Interface substitutions in an antibody Fv directed at tRNA 2-thiouridine synthesizing protein A

Target sequence (Terrabacteria group, possibly a single domain of the protein): MKNKVILVSSDQLGAGDKELGETILETFFTLLKQREEKPVAIFCMNRGVLTMTDESLISVHLRELADQGVPVLACKTCVEYYKIQDQLTSGELSSMNKFIELASKYDILTIS

Starting Fv: VH: EVQLVESGGGLVQPGKSLKLSCEASGFNLEYFRMHWVRQAPGRGLESVAYINSYGYRIKYADAVKGRFTVSRDNAKNLLFLQMNILKSEDTAMYYCARLSERSGYWGQGTMVTVSS VL: DIQMTQSPSSLPASLGDRVTINCQASQDIKNYLNWYQQKPGKAPKLLIYYANKLADGVPSRFSGSGSGRDSSFTISSLESEDIGSYYCQQTYDKFYTFGPGTKLEIK

Computed backbone of the complex, before any changes:
């Protein structure tokens, strides 16, 4: 994980049953926060920014990863589209330029 | 501006049914978990139910489980509470709310009175 | 469900007093605790979130503290507009639960 950026582009892991997709995405981040080796950053875009809100079961795990020092970054355009600026439980606003910068240095693990 | 408007309250006899509605405006309901919270006259706040944005994760207070059904119509920005087999203990102001760990948006409530 | 308790249930106080309301949870809820104010005939209004953070537009005389099972809410200098009921709310579990409330009365 130390050379990876996790791209969260969906509020589910996989296109399919929504409840299952949320459940396995939560399992992924629950296990990730327990590992010693952390990703370089977690970048959320599109519906993935909804995982940074209280609506999602994932948000508590992202907050805990942020507390452990993992940057959790939100696509500003996406946050504005959903009008959730006052709903983010952790992380900070970022940009597509920052994502391109990260992608130029690190491998991307995409959750879609 | 976030606004929530409840309707459908009134006076009903015990054992009867009533359906509450909540119309959301100023935000897209489909992105948010929604809550029903009630308050009996002179009493505290009691959570009744929540339903997640997609409608598959639902929870009820024990006191209403099996009698109340929460549902949503995201296309119309509407939230519902179907209340069956009403009891005098269900007499309360019913609030539609968008609640989170760091925010709370509430309607003004609709009064339900269950009395013979 | 996580049960919440509050003390005192009723709190008469004078203008300018420092008042404190206590809240306890049935389990560790970390800092996932909010405080609401409800004035008579009105919907609840959020004052404090994450145990100690002021909501937008809330006067600085309001504050909160605590973590784990025990939390408190303080008004540093009571003003006449502070009359109403105060509720703690746990947000650790998505089925939010509230304390029974504290009725604040000004003499």
């Amino acid at each position: 994980m130390k050379n990876k950026v996790i791209l969260v582009s969906s509020d589910q892991l996989g296109a399919g049953d929504k409840e299952l997709g949320e459940t396995i995405l939560e399992t992924f981040f629950t296990l990730l926060k327990q590992r010693e080796e952390k990703p370089v950053a977690i970048f959320c875009m599109n519906r993935g920014v909804l995982t940074m809100t209280d609506e999602s079961l994932i948000s508590v795990h992202l907050r805990e990863l942020a507390d452990q020092g993992v940057p959790v970054l939100a696509c500003k355009t996406c946050v504005e589209y959903y009008k959730i600026q006052d709903q983010l439980t952790s992380g900070e606003l970022s940009s597509m330029n920052k994502f391109i910068e990260l992608a130029s240095k690190y491998d991307i693990l995409t959750i879609s | 501006e976030v606004q929530l408007v409840e309707s459908g309250g009134g006076l009903v006899q015990p054992g009867k049914s009533l359906k509450l509605s909540c119309e959301a405006s100023g935000f897209n309901l489909e992105y948010f978990r929604m809550h029903w919270v009630r308050q009996a006259p002179g009493r505290g706040l009691e959570s009744v139910a929540y339903i997640n944005s997609y409608g598959y994760r639902i929870k009820y207070a024990d006191a209403v489980k099996g009698r109340f059904t929460v549902s949503r119509d995201n296309a119309k920005n509407l939230l519902f509470l179907q209340m069956n087999i009403l009891k005098s203990e269900d007499t309360a102001m019913y609030y539609c709310a968008r609640l989170s760990e760091r925010s709370g948006y509430w309607g003004q409530g609709t009064m339900v009175t269950v009395s013979s | 469900d996580i049960q919440m308790t509050q003390s005192p249930s009723s709190l008469p106080a004078s203008l300018g007093d420092r008042v404190t309301i206590n809240c306890q949870a049935s389990q560790d809820i970390k800092n996932y605790l909010n405080w609401y104010q409800q004035k008579p005939g009105k919907a609840p209004k959020l004052l404090i979130y994450y145990a100690n953070k002021l909501a937008d537009g809330v006067p600085s005389r309001f504050s909160g503290s605590g973590s784990g099972r025990d939390s408190s809410f303080t008004i540093s200098s009571l003003e006449s507009e502070d009359i109403g009921s105060y509720y703690c709310q746990q947000t650790y579990d998505k089925f939010y639960t509230f304390g029974p409330g504290t009725k604040l009365e000004i003499k």

The site combined helical target residues, including Lys18, Glu22, Arg47, Arg63 and Tyr82, with the acidic loops around Asp11, Asp54 and Asp86. All structures and binding effects described here, however plausible, were computed and not measured. Antibody residues are labelled heavy-chain or light-chain and numbered sequentially along each chain. Each mutant was built on and compared with the baseline, the best design up to that point.

1. With heavy-chain Arg33Lys/light-chain Tyr96Gln, the modelled interaction got stronger. In CDR-H1, lysine kept arginine's salt bridge to target Asp54 and the main-chain hydrogen bond to Glu55, and exchanged a bond to the Asp54 backbone for packing against both residues. In CDR-L3, glutamine bonded to Asp54 as tyrosine had. Smaller side chains may have fitted this loop better, although neither was tested alone. This mutant became the baseline.

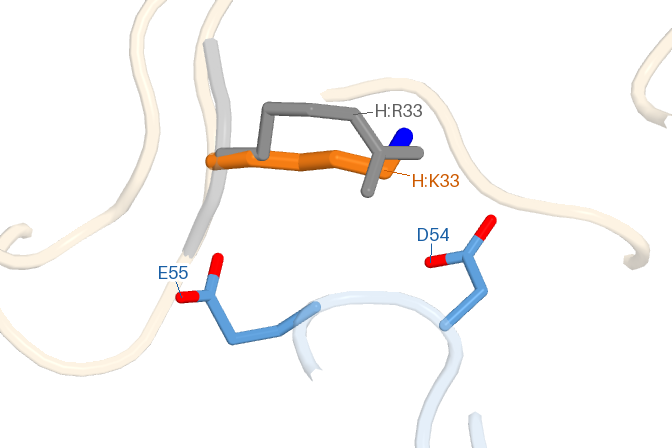
Heavy-chain Arg33Lys beside target Asp54 and Glu55, with the old side chain gray, the new one orange and target residues blue. Each close-up shows one of several predicted models, with close polar atoms joined by dashes; the text goes by what most predictions agree on, which may be fewer bonds.

2. Heavy-chain Asn28Phe/Tyr54Arg was predicted to be damaging. The CDR-H2 tyrosine had hydrogen-bonded to target Asp11 and Arg47. Arginine formed a salt bridge with Asp11 but placed positive charge near Lys18 and Arg47, suggesting that this mixed-charge patch suited a neutral residue. New packing of the CDR-H1 phenylalanine on target Lys83, and added salt bridges elsewhere, did not compensate.

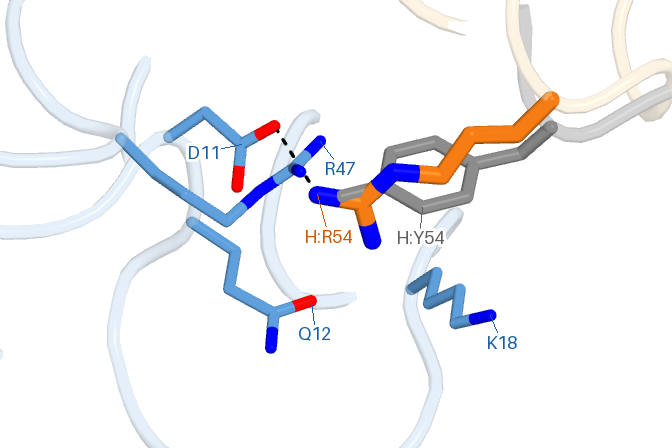
Heavy-chain Tyr54Arg among target Asp11, Gln12, Lys18 and Arg47.

3. Heavy-chain Tyr54Arg/Glu101Arg made the modelled interaction much weaker. The CDR-H3 glutamate had touched target Asp54 and bonded to it through the main chain, despite their shared charge, so a reversal might have seemed attractive. However, the Fv could no longer be placed reliably, leaving no new contacts to interpret.

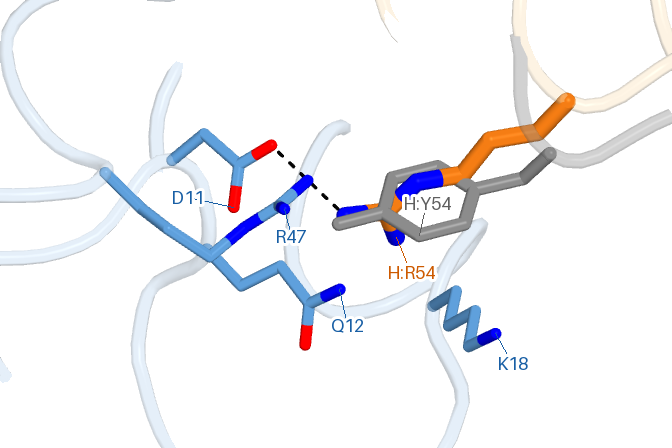
Heavy-chain Tyr54Arg with target Asp11, Gln12, Lys18 and Arg47.

4. The modelled interaction weakened with heavy-chain Asn28Phe/light-chain Lys94Arg. The CDR-L3 lysine had bonded to the backbone of target Asp54 and Ser56 and rested on Leu57. Arginine retained Leu57, bonded to the backbone of Asp54 and Glu55, and added a salt bridge to Glu22, while the phenylalanine made no lasting contact. These apparently favorable changes did not explain the result.

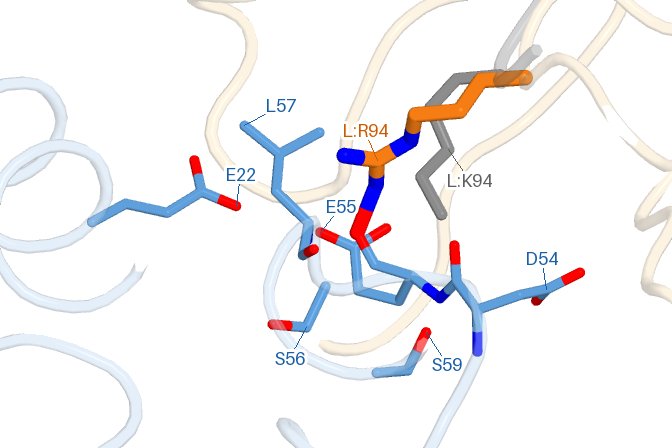
Light-chain Lys94Arg near target Glu22, Asp54, Glu55, Ser56 and Leu57.

5. Heavy-chain Asn28Phe/light-chain Asp93Gly was also predicted to be damaging. Neither position held a steady contact with the target before or after substitution. An exposed phenylalanine in CDR-H1 or a more flexible CDR-L3 could have carried a cost, but the contacts offered no evidence for either.

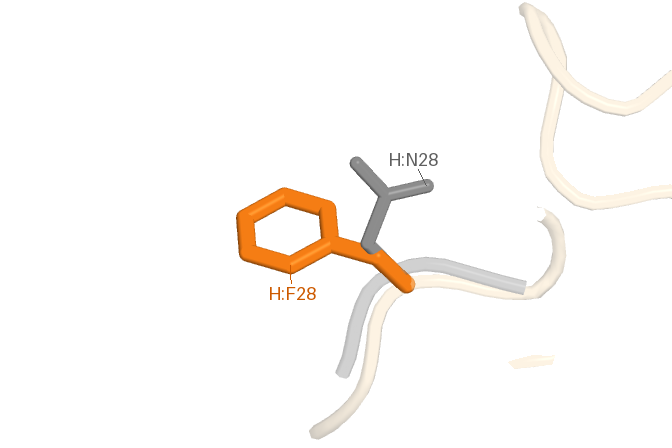
Heavy-chain Asn28Phe, with no target residue close enough to be drawn.

6. For heavy-chain Tyr56Phe/light-chain Tyr50Lys, the modelled interaction became far weaker. In CDR-H2, phenylalanine still lay against target Lys18 and Glu19 but lacked the hydroxyl that had bonded to Glu22. In CDR-L2, a ring packed on target Arg63 gave way to a like charge beside it. Both the lost bond and the repulsion may have contributed.

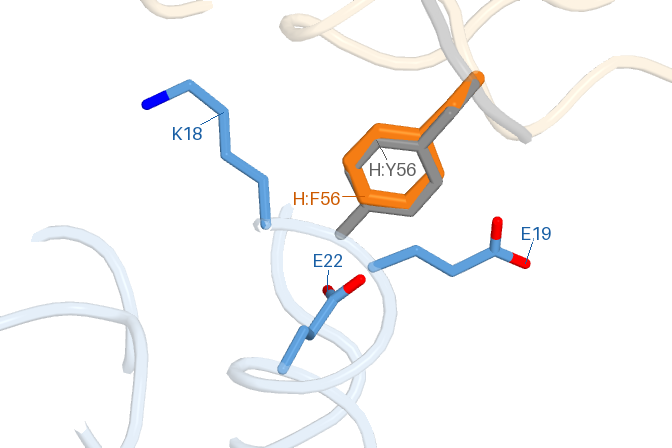
Heavy-chain Tyr56Phe beside target Lys18, Glu19 and Glu22.

7. Heavy-chain Arg102Thr/light-chain Lys30Arg weakened the modelled interaction. The CDR-H3 arginine had lain along target Asp86 and Gln87 and bonded to the backbone of Asp86 and Leu88, whereas threonine kept only the Asp86 backbone bond. Since the CDR-L1 substitution preserved the salt bridge to target Glu64, threonine's shorter reach was the likelier cause.

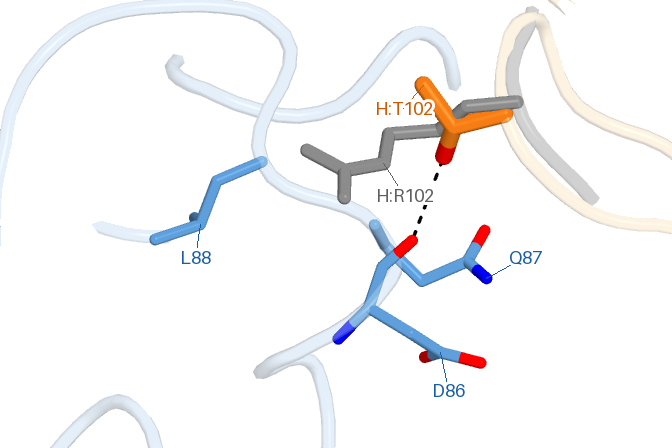
Heavy-chain Arg102Thr with target Asp86, Gln87 and Leu88.

8. A damaging effect was predicted for heavy-chain Gly26Val/Ser103Gly. Valine in CDR-H1 only grazed target Lys83, as glycine had. Removing the CDR-H3 serine hydroxyl eliminated a hydrogen bond to target Gln87, and neighboring heavy-chain Arg102 also lost its packing there. The serine may therefore have helped to seat the loop.

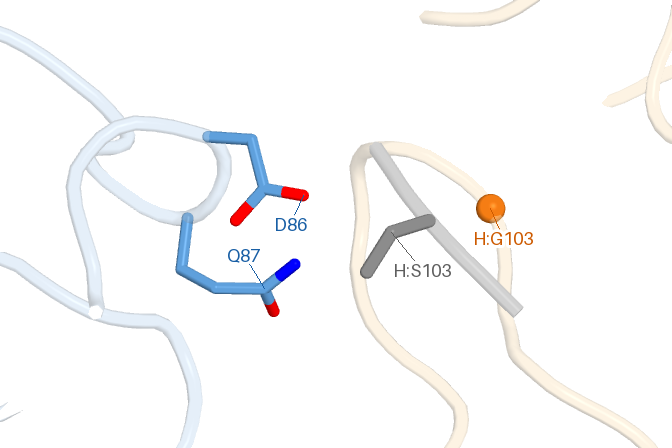
Heavy-chain Ser103Gly near target Asp86 and Gln87.

9. With heavy-chain Arg102Thr/light-chain Lys94Arg, the modelled interaction was weaker. Threonine again lost the packing on target Asp86 and Gln87 and the bond to Leu88. The light-chain arginine rested on target Leu57 without lysine's backbone bonds. The recurring loss around Gln87 pointed toward the threonine, although it did not isolate it.

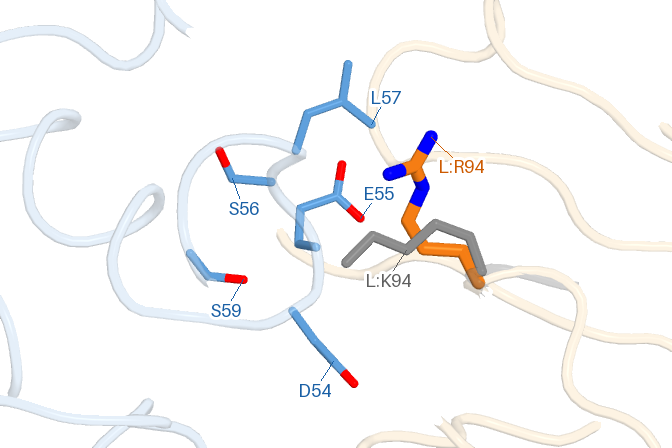
Light-chain Lys94Arg with target Asp54, Glu55, Ser56 and Leu57.

10. Heavy-chain Ser53Arg/light-chain Tyr50Asp was predicted to be severely damaging. The CDR-H2 serine had bonded closely to target Glu55; arginine formed salt bridges with Glu55 and Asp11 but approached the positive Arg47. Aspartate replaced ring packing on target Arg63 with a salt bridge. Meanwhile, heavy-chain Tyr54 lost its packing on target Asp11, and heavy-chain Arg102 lost contact with Asp86. The new charge pairs apparently came at the expense of the surrounding fit.

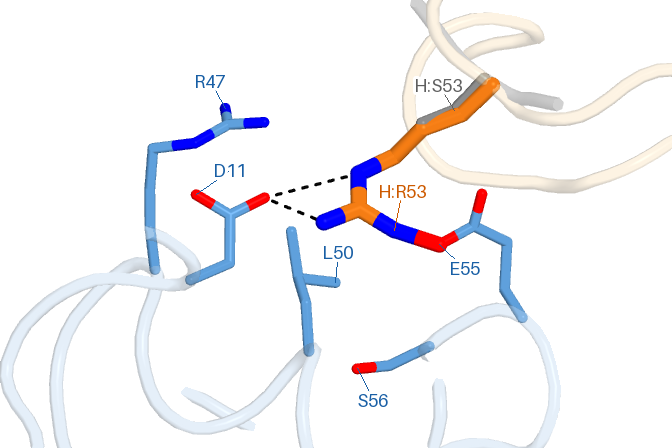
Heavy-chain Ser53Arg among target Asp11, Arg47, Leu50, Glu55 and Ser56.

11. The modelled interaction got much weaker with heavy-chain Glu101Arg/light-chain Tyr32Arg. The glutamate had adjoined target Asp54, and the CDR-L1 tyrosine had packed on target Arg63. No dependable binding geometry emerged for the mutant. Added positive charge near Arg63 was a plausible cause, but there were no contacts to confirm it.

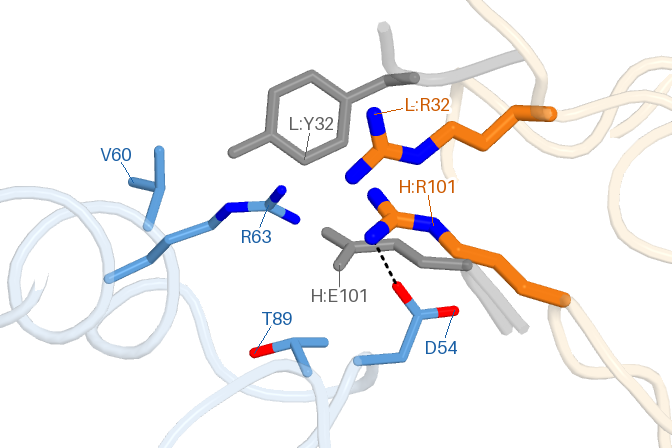
Heavy-chain Glu101Arg and light-chain Tyr32Arg with target Asp54, Val60, Arg63 and Thr89.

12. Light-chain Asn31Ser/Lys94Arg was predicted to be advantageous. Serine gave up the CDR-L1 asparagine's hydrogen bond to target Arg63, and arginine kept only the packing on Leu57. However, heavy-chain Glu101 gained a salt bridge to Arg63 and shed its unfavorable charge pairing with target Asp54. The smaller serine may have freed Arg63 for this partner. Because Lys94Arg had also appeared in mutants predicted to be weaker, the gain could be assigned only to the pair, which was carried into the new baseline.

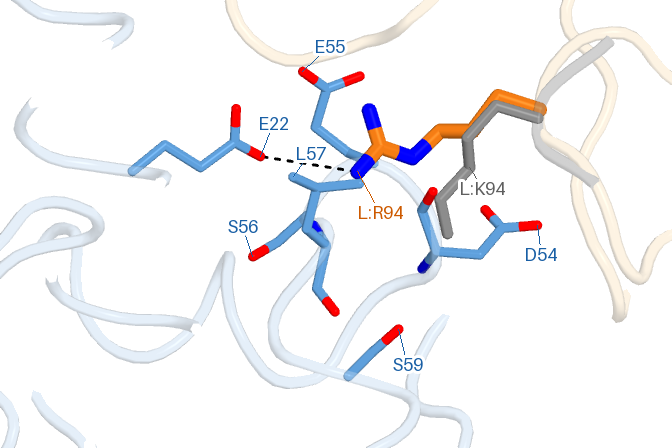
Light-chain Lys94Arg beside target Glu22, Asp54, Glu55, Ser56 and Leu57.

13. Heavy-chain Gly26Tyr/Tyr31Phe weakened the modelled interaction greatly. In CDR-H1, the glycine had merely brushed target Lys83, while the tyrosine had packed against Arg47, Leu50 and Tyr82. The mutant's placement was too uncertain to show whether added bulk at the glycine or loss of the tyrosine hydroxyl mattered more.

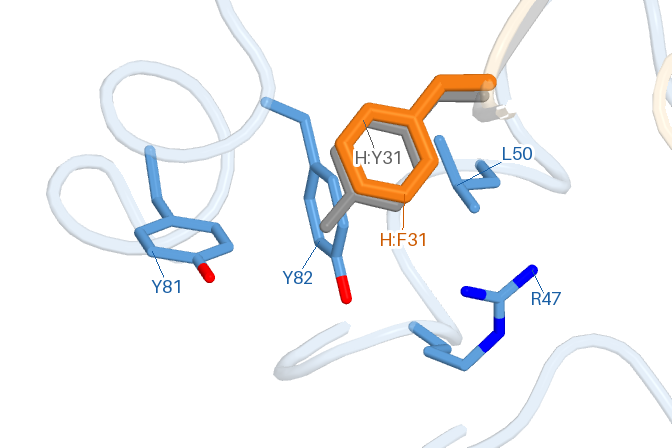
Heavy-chain Tyr31Phe among target Arg47, Leu50, Tyr81 and Tyr82.

14. Heavy-chain Tyr54Phe/light-chain Tyr32Trp was predicted to be highly damaging. In the baseline, the heavy-chain tyrosine bonded to target Asp11 and Arg47, and the light-chain tyrosine both packed on and bonded to Arg63. No credible complex was obtained for the mutant. Both replacements were aromatic but lacked the hydroxyl, suggesting that a ring alone was insufficient at one or both positions.

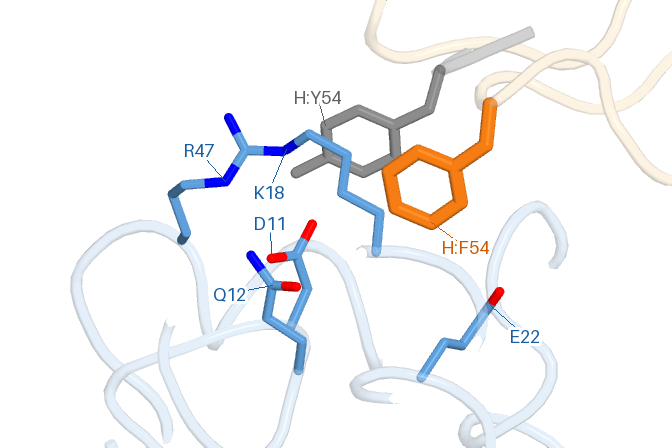
Heavy-chain Tyr54Phe with target Asp11, Gln12, Lys18, Glu22 and Arg47.

15. For heavy-chain Arg102Met/Tyr105Pro, the modelled interaction was far weaker. The arginine had packed on target Asp86 and Gln87 and bonded to the Leu88 backbone, while the tyrosine had bonded to Asp86. Neither new side chain could donate a hydrogen bond, and proline may have distorted CDR-H3. These remained inferences, as the model settled on no trustworthy arrangement.

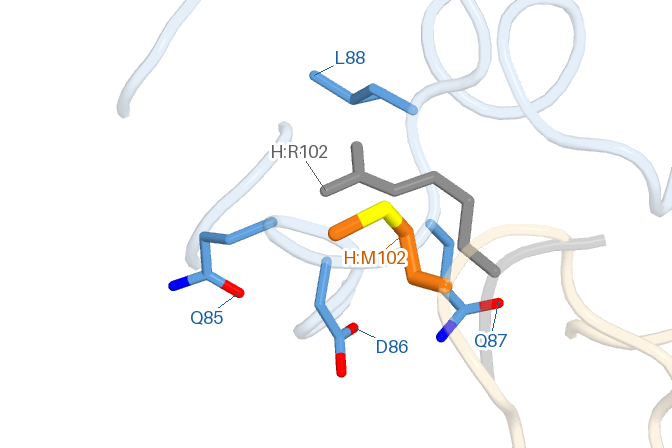
Heavy-chain Arg102Met near target Gln85, Asp86, Gln87 and Leu88.

16. Heavy-chain Lys33Arg/light-chain Arg94Lys, which restored the starting residues at both positions, was predicted to be damaging. Arginine regained its bond to the target Asp54 backbone but lost lysine's packing on Asp54 and Glu55. The light-chain lysine recovered its backbone bonds to Asp54 and Ser56. The like-charge approach of heavy-chain Glu101 to Asp54 also returned, and may have outweighed the recovered bonds. The baseline was retained.

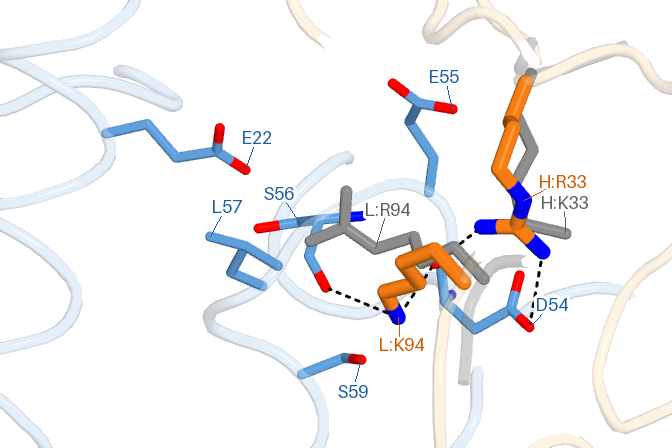
Light-chain Arg94Lys and heavy-chain Lys33Arg with target Glu22, Asp54, Glu55, Ser56 and Leu57.

The best design overall was mutant 12, carrying heavy-chain Arg33Lys and light-chain Asn31Ser/Lys94Arg/Tyr96Gln. Its modelled interaction was far stronger than that of the starting Fv, and its interface was predicted with moderate confidence.

Final Fv: VH: EVQLVESGGGLVQPGKSLKLSCEASGFNLEYFKMHWVRQAPGRGLESVAYINSYGYRIKYADAVKGRFTVSRDNAKNLLFLQMNILKSEDTAMYYCARLSERSGYWGQGTMVTVSS VL: DIQMTQSPSSLPASLGDRVTINCQASQDIKSYLNWYQQKPGKAPKLLIYYANKLADGVPSRFSGSGSGRDSSFTISSLESEDIGSYYCQQTYDRFQTFGPGTKLEIK

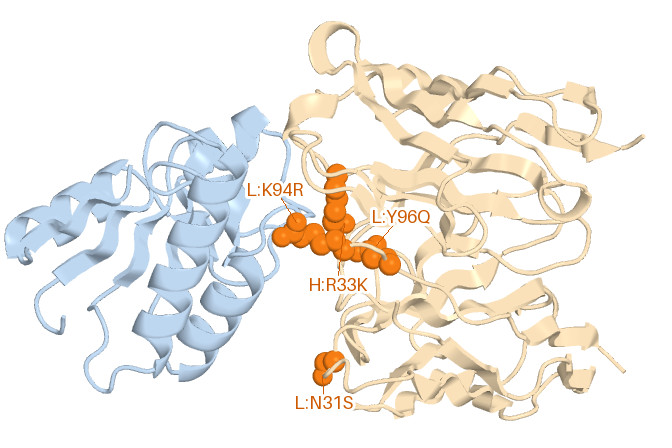
The whole final complex, with the target pale blue, the binder pale orange and side chains that differ from the start shown as orange spheres.

Because substitutions were always paired, preferences at single positions remained inferences. The predictions favored compact polar and basic residues against the target Asp54 and Glu55 loop, supplied by heavy-chain Ser53 and Lys33, with light-chain Arg94 resting on Leu57. The target loop from Asp86 to Leu88 appeared to need reach and hydrogen-bond donors, provided by heavy-chain Arg102, Ser103 and Tyr105. Target Arg63 was best met by the acidic heavy-chain Glu101 and the rings of light-chain Tyr32 and Tyr50, with a small residue at light-chain position 31.

Tyrosine was also favored at heavy-chain position 54 for target Asp11 and Arg47, at position 56 for Lys18 and Glu22, and at position 31 for Leu50 and Tyr82. Heavy-chain Arg57 and light-chain Lys30 supplied salt bridges to target Glu22 and Glu64, respectively. The predictions argued against removing the tyrosine hydroxyls, shortening heavy-chain Arg102, adding bulk at heavy-chain positions 26 and 28, and introducing positive charge near target Arg47 or Arg63, or any new salt bridge that disturbed the surrounding packing.